Scientist: The target is the type II toxin-antitoxin system HicB family antitoxin from Succinivibrio dextrinosolvens: MDISKYKFYPVKIMENPDKTFTIQTRNWKGAISEAKTLEEAKKMAIDLVTDVINSLFDENKLIPEAVTAQKDDFVVELNLDAALKIGLKNIMIEERYRKADLAKGLGIAPQRITTFLNLKKSTNLSFIEKAFAYMKRPLSISA

The starting minibinder is: MSPSEERLVELAIEVLRELREENPDGKFYFLIYFPRDGFVVRKVYDGDPEEFLEKLKEEIEKAR

Predicted structure:
Amino acid sequence: MDISKYKFYPVKIMENPDKTFTIQTRNWKGAISEAKTLEEAKKMAIDLVTDVINSLFDENKLIPEAVTAQKDDFVVELNLDAALKIGLKNIMIEERYRKADLAKGLGIAPQRITTFLNLKKSTNLSFIEKAFAYMKRPLSISA
Amino acid sequence: MSPSEERLVELAIEVLRELREENPDGKFYFLIYFPRDGFVVRKVYDGDPEEFLEKLKEEIEKAR
């Protein structure tokens, strides 16, 4: 699995005639917002990408790989733990691991898996590594 | 509705129509964030655009 496919989500930010900004993610055309300044628009872009992915986690739906950025797109760079959580969730869906199955394998309550799969929460890297190992997809590092 | 909210609603309708043309049998996901009011519409549906618009207006009214 290539985790880099979940690191860089492009977002269209377009200036309106009244000098506000319309924000739309490239992967999800229906994920949209508006902001009064470019700085606010970039913050909103991060929130949109994060929130749409969290919603897909809740609905047990696959997270798409980031599409190719277009010229002038704002690219939302997710933290490594966020990208790993996306990969983890997609493996759970593809390999048919339910939250209860993973929780039992890791010795934790199923509610903890929901918290763990929240992109707005930081998660211990050691715990992420154990989850991947349990699913028979041990992580490796290259630099 | 404020001009920002009207613009986002119009964009959502346009997006819905485009998605329906590209994928007539599919379901569509919408996440609309109105930062002034903190309102979020979190639903994708294969409904008629007018039904979606009515639902979106109801969500805006609930947030007020």

Colleague: All the structures and binding effects we discuss are computed, not measured.

Scientist: Binder helix residue L8 rests against target I32, S33 and E34. Does the L8→Y variant weaken or strengthen the association?

Colleague: It is predicted to weaken it greatly. No reliable binding arrangement emerges, perhaps because the aromatic ring is too bulky here.

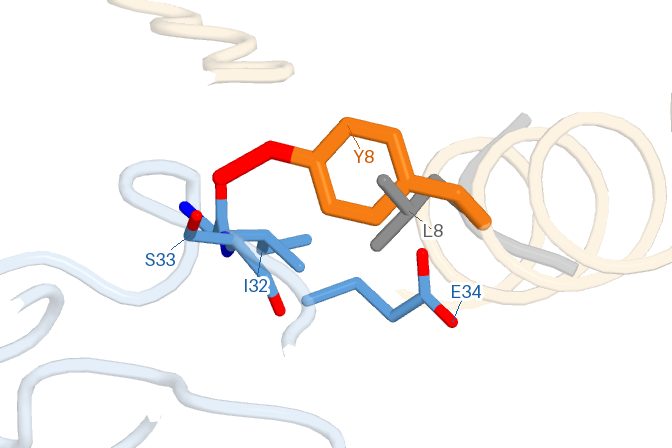
L8→Y, with the old side chain gray, the new one orange, and target I32, S33 and E34 blue. Here and below, any dashes link polar atoms that lie close in one sampled model; the text follows the consensus of the predictions, so the two can differ.

Scientist: Binder P3 has no lasting target contact. Could you check whether P3→K gives the target a stronger partner?

Colleague: Yes, a stronger predicted partner, which becomes the current lead. K3 grazes target D18, and binder R42 gains a salt bridge to target D51. Positive charge near D18 may help.

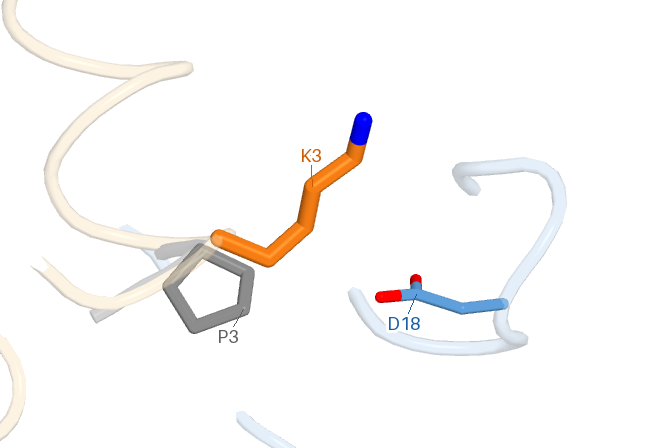
P3→K beside target D18.

Scientist: Binder L11 and I32 both touch target I32, while Y29 meets target V52 and hydrogen-bonds to S55. Would ordering L11→W + Y29→F + I32→G give me a better binder?

Colleague: No, a far worse one is expected, with no dependable placement. Tryptophan may crowd the interface, phenylalanine lacks the bonding hydroxyl, and glycine may loosen the strand, but their effects aren't separable.

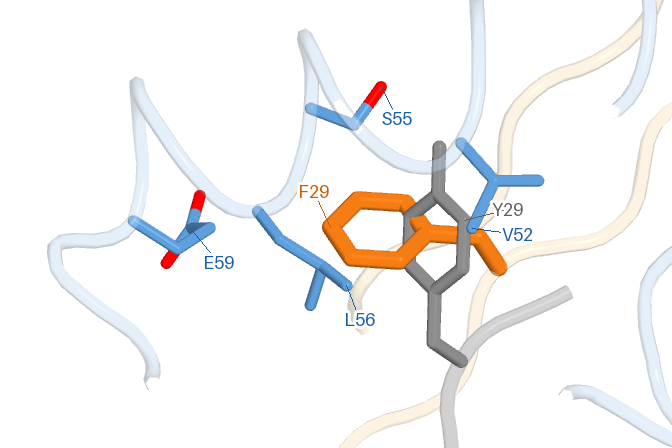
Y29→F with target V52, S55, L56 and E59.

Scientist: On the binder's strands, F30 touches target G30, and R42 pairs with D51. Binder L31 contacts target A31, L48, D51 and V52. Would F30→L + L31→H + R42→W hurt how it sticks?

Colleague: Yes, it's predicted to hurt. H31 keeps the backbone hydrogen bonds to target G30 and I32 and adds a bond to S55, but L30 only skims G30 and W42 loses the salt bridge. Histidine may suit this largely nonpolar patch less well.

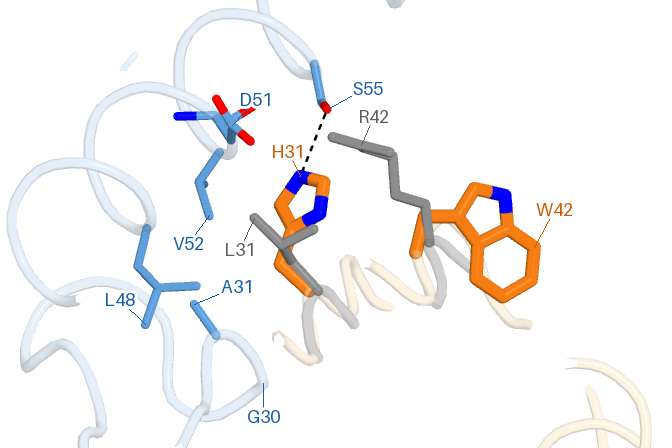
L31→H and R42→W with target A31, D51, V52 and S55.

Scientist: Binder Y33 hydrogen-bonds to target I32, S33 and D51 and lies against M44 and L48. Binder R36 has no regular partner, and R42 pairs with D51. Does Y33→Q + R36→K + R42→K help or hurt?

Colleague: It helps greatly in the prediction, becoming the current lead. Q33 retains those hydrogen-bond partners and nestles against target S33 and L48. Binder K36 stays free, and K42 just brushes target S55. Slimmer glutamine may fit better, though no replacement is tested alone.

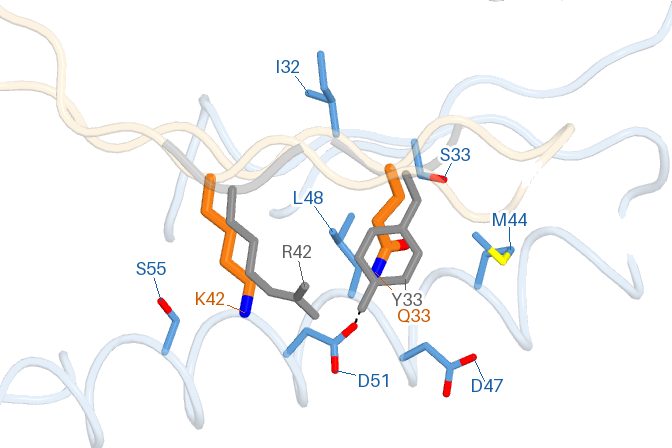
Y33→Q and R42→K with target S33, M44, L48, D51 and S55.

Scientist: Binder helix residue V15 leans on target K29. Does V15→L weaken or strengthen the association?

Colleague: It sharply weakens the modelled association. L15 still meets K29, and binder K42 settles against target S55, so the contacts don't explain the loss.

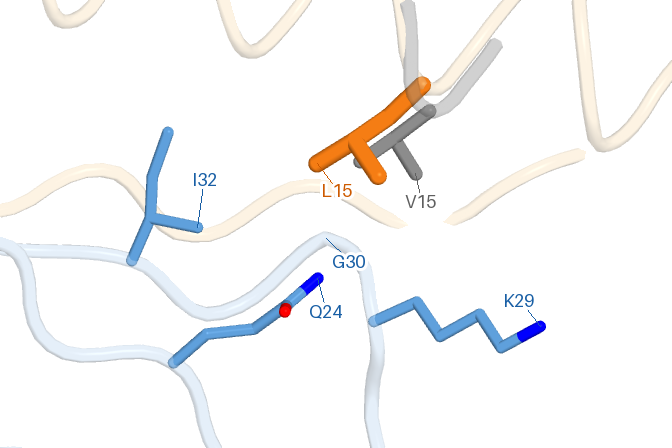
V15→L near target Q24, K29, G30 and I32.

Scientist: Binder L8 covers target I32 through E34, L31 contacts A31, D51 and V52, and the two chains' I32 residues touch. Could you check whether L8→F + L31→R + I32→V makes a stronger partner?

Colleague: No, a much weaker one is predicted. F8 and V32 keep their partners, while R31 trades target A31 and V52 for L48 and a hydrogen bond to S55. Binder S4 and R7 lose target E34, and V15 loses K29, suggesting that added bulk displaces the helix.

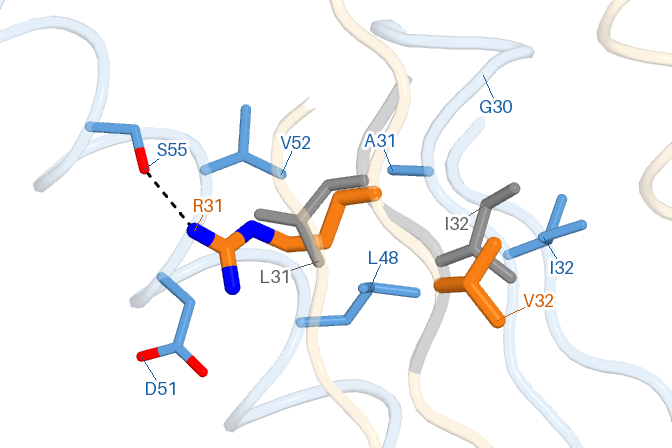
L31→R and I32→V with target I32, L48, D51 and S55.

Scientist: Binder R7 touches target N16, hydrogen-bonds to T20 and forms salt bridges with D18 and E34. Binder Y29 meets target V52 and S55, and I32 meets target I32. Would ordering R7→N + Y29→L + I32→Y give me a better binder?

Colleague: No, the prediction is far worse. N7 keeps those partners except E34, L29 shifts to target L56, and Y32 still touches I32. Hydrogen bonds to target S55 and D51 disappear, which may contribute.

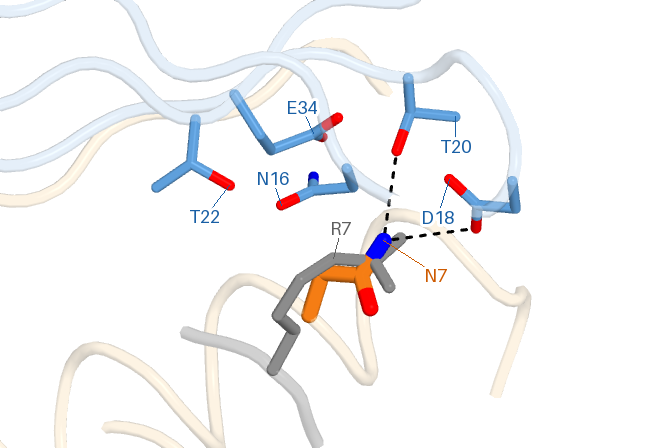
R7→N with target N16, D18, T20 and E34.

Scientist: Binder K3 grazes target D18, while binder L31 and I32 lie along target G30 through I32. Would K3→N + L31→M + I32→T hurt binding?

Colleague: Yes, it's predicted to hurt badly, leaving the binder's position uncertain. Polar threonine may spoil the hydrophobic contact with target I32, though the other replacements could matter too.

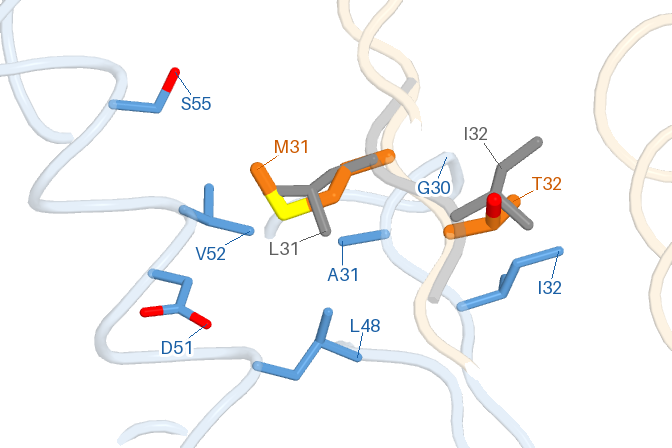
L31→M and I32→T with target G30, A31, I32 and V52.

Scientist: K43, on the binder's second strand, makes no persistent target contact. Does K43→L help or hurt?

Colleague: It helps, by computation, and this becomes the current lead. L43 also stays off the target, but binder Q33 gains a hydrogen bond to target D47. The benefit may be indirect, through a steadier binder sheet.

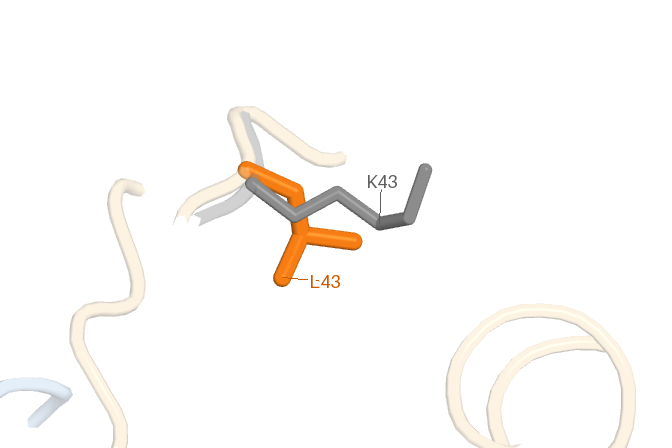
K43→L, with no target residue close enough to draw.

Scientist: Binder loop residue K36 also lacks a partner. Does K36→Q weaken or strengthen the association?

Colleague: It is predicted to do neither, so lysine stays. Q36 hydrogen-bonds to target E34 and touches target K36, but these contacts may merely replace ones with water.

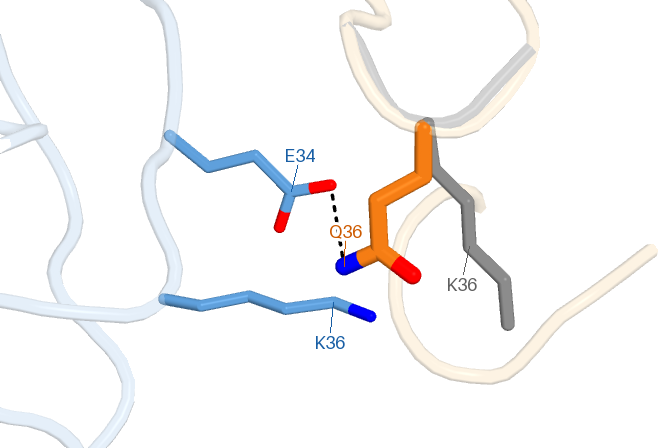
Binder K36→Q with target E34 and K36.

Scientist: Binder S4 hydrogen-bonds to target E34, R7 engages N16, D18 and T20, and A12 skims target I32. Could you check whether S4→K + R7→Q + A12→K makes a stronger partner?

Colleague: No, a far weaker one is expected, without a trustworthy complex. Losing serine's bond or putting a charge beside target I32 could be responsible.

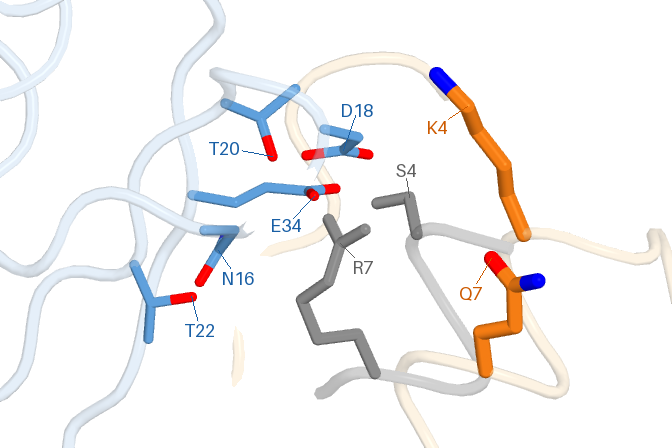
R7→Q and S4→K with target N16, D18, T20 and E34.

Scientist: Binder L8 still sits against target I32, S33 and E34. Would ordering L8→M give me a better binder?

Colleague: No, a predicted equivalent, so leucine stays. M8 keeps those contacts, and binder K42 rests on target S55. A flexible chain apparently fits where tyrosine's ring doesn't.

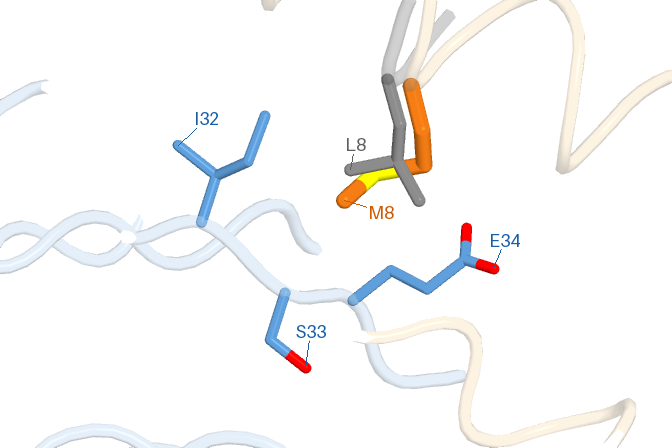
L8→M with target I32, S33 and E34.

Scientist: Binder S4 bonds to target E34, F30 touches G30, and Q33 bonds to target I32, S33, D47 and D51. Would S4→D + F30→Y + Q33→E hurt binding?

Colleague: Yes, it's expected to hurt severely, and no convincing complex forms. The new negative charges would face target E34, D47 and D51, so repulsion is plausible, though tyrosine's share is unknown.

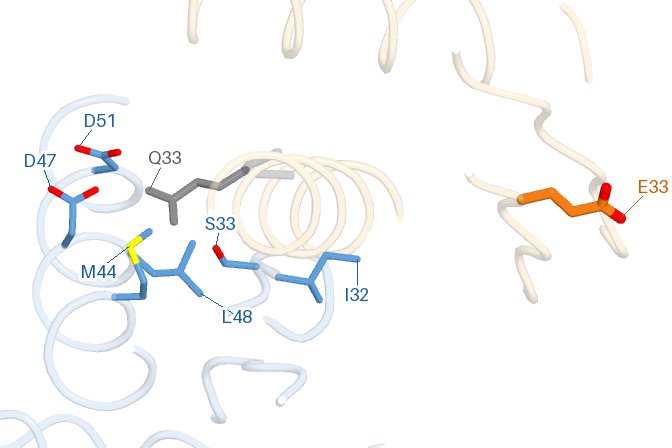
Q33→E laid onto the earlier design's pose, with target S33, D47 and D51.

Scientist: Binder helix residue E22 forms a salt bridge with target K29. Does E22→Q help or hurt?

Colleague: Neither, as modelled, and the current lead stands. Q22 hardly reaches K29, suggesting the bridge adds little.

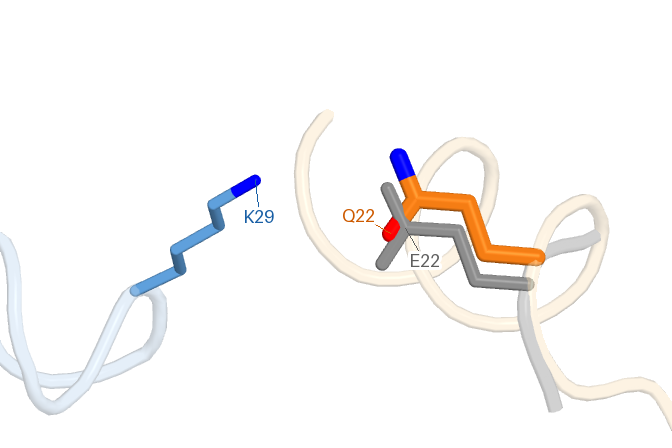
E22→Q beside target K29.

Scientist: Binder R7 touches target N16, bonds to T20 and pairs with D18. Does R7→Q alone weaken or strengthen the association?

Colleague: Neither, in the prediction, so arginine stays. Q7 keeps N16 and T20 without the salt bridge. That points to the lysines in the earlier S4→K + R7→Q + A12→K loss.

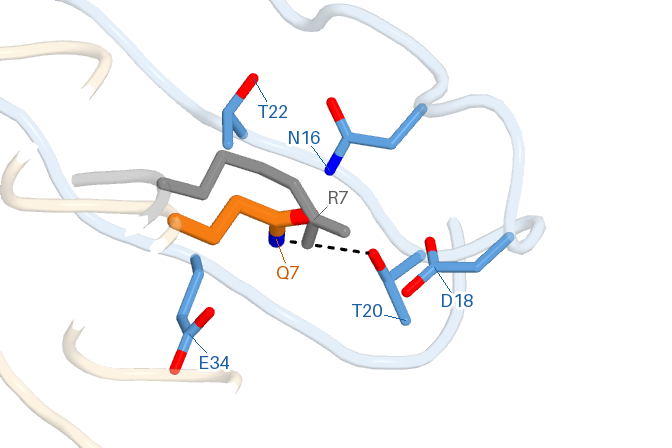
R7→Q with target N16, D18 and T20.

Scientist: Given those same arginine contacts, could you check whether R7→I makes a stronger partner than the current lead?

Colleague: No, an equivalent one is predicted, and it isn't kept. I7 only brushes target N16, D18 and T22, so this position's polar bonds seem dispensable.

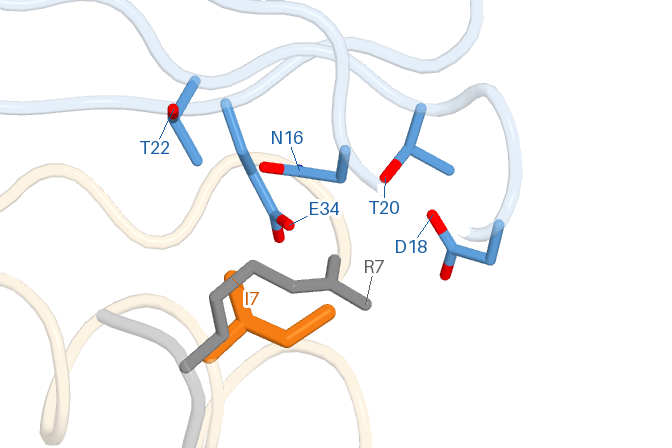
R7→I with target N16, D18 and T22.

Scientist: Which design comes out best overall?

Colleague: The one carrying P3→K + Y33→Q + R36→K + R42→K + K43→L, confidently placed and predicted to bind far better than the start: MSKSEERLVELAIEVLRELREENPDGKFYFLIQFPKDGFVVKLVYDGDPEEFLEKLKEEIEKAR

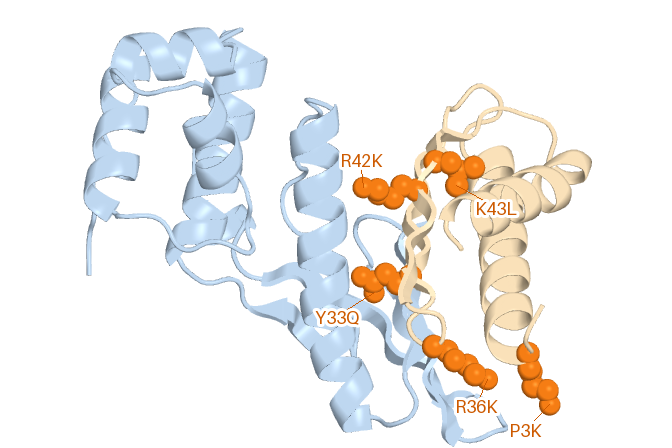
The final complex, with the target pale blue, the binder pale orange and side chains that differ from the start as orange spheres.

Scientist: What does this target want from a binder?

Colleague: The predictions favor a strand whose residues 31 and 33 pair through the backbone with target G30 and I32. Binder F30, L31 and I32 supply hydrophobic contacts, Y29 offers a hydroxyl to target S55, and Q33 presents a neutral amide to target D47 and D51. These strand preferences are tentative, since they come from combined replacements.

On the helix, the favored designs have leucine or methionine at 8 and leucine at 11 against target I32, valine at 15 against K29, and serine at 4 beside E34. Binder positions 7 and 22 tolerate losing their salt bridges, while K3 and L43 are predicted to help with little or no direct contact.

The predictions disfavor tyrosine at 8 and leucine at 15. Less certainly, they argue against polar replacements at 31 and 32, and against acidic side chains facing the target's own acidic residues.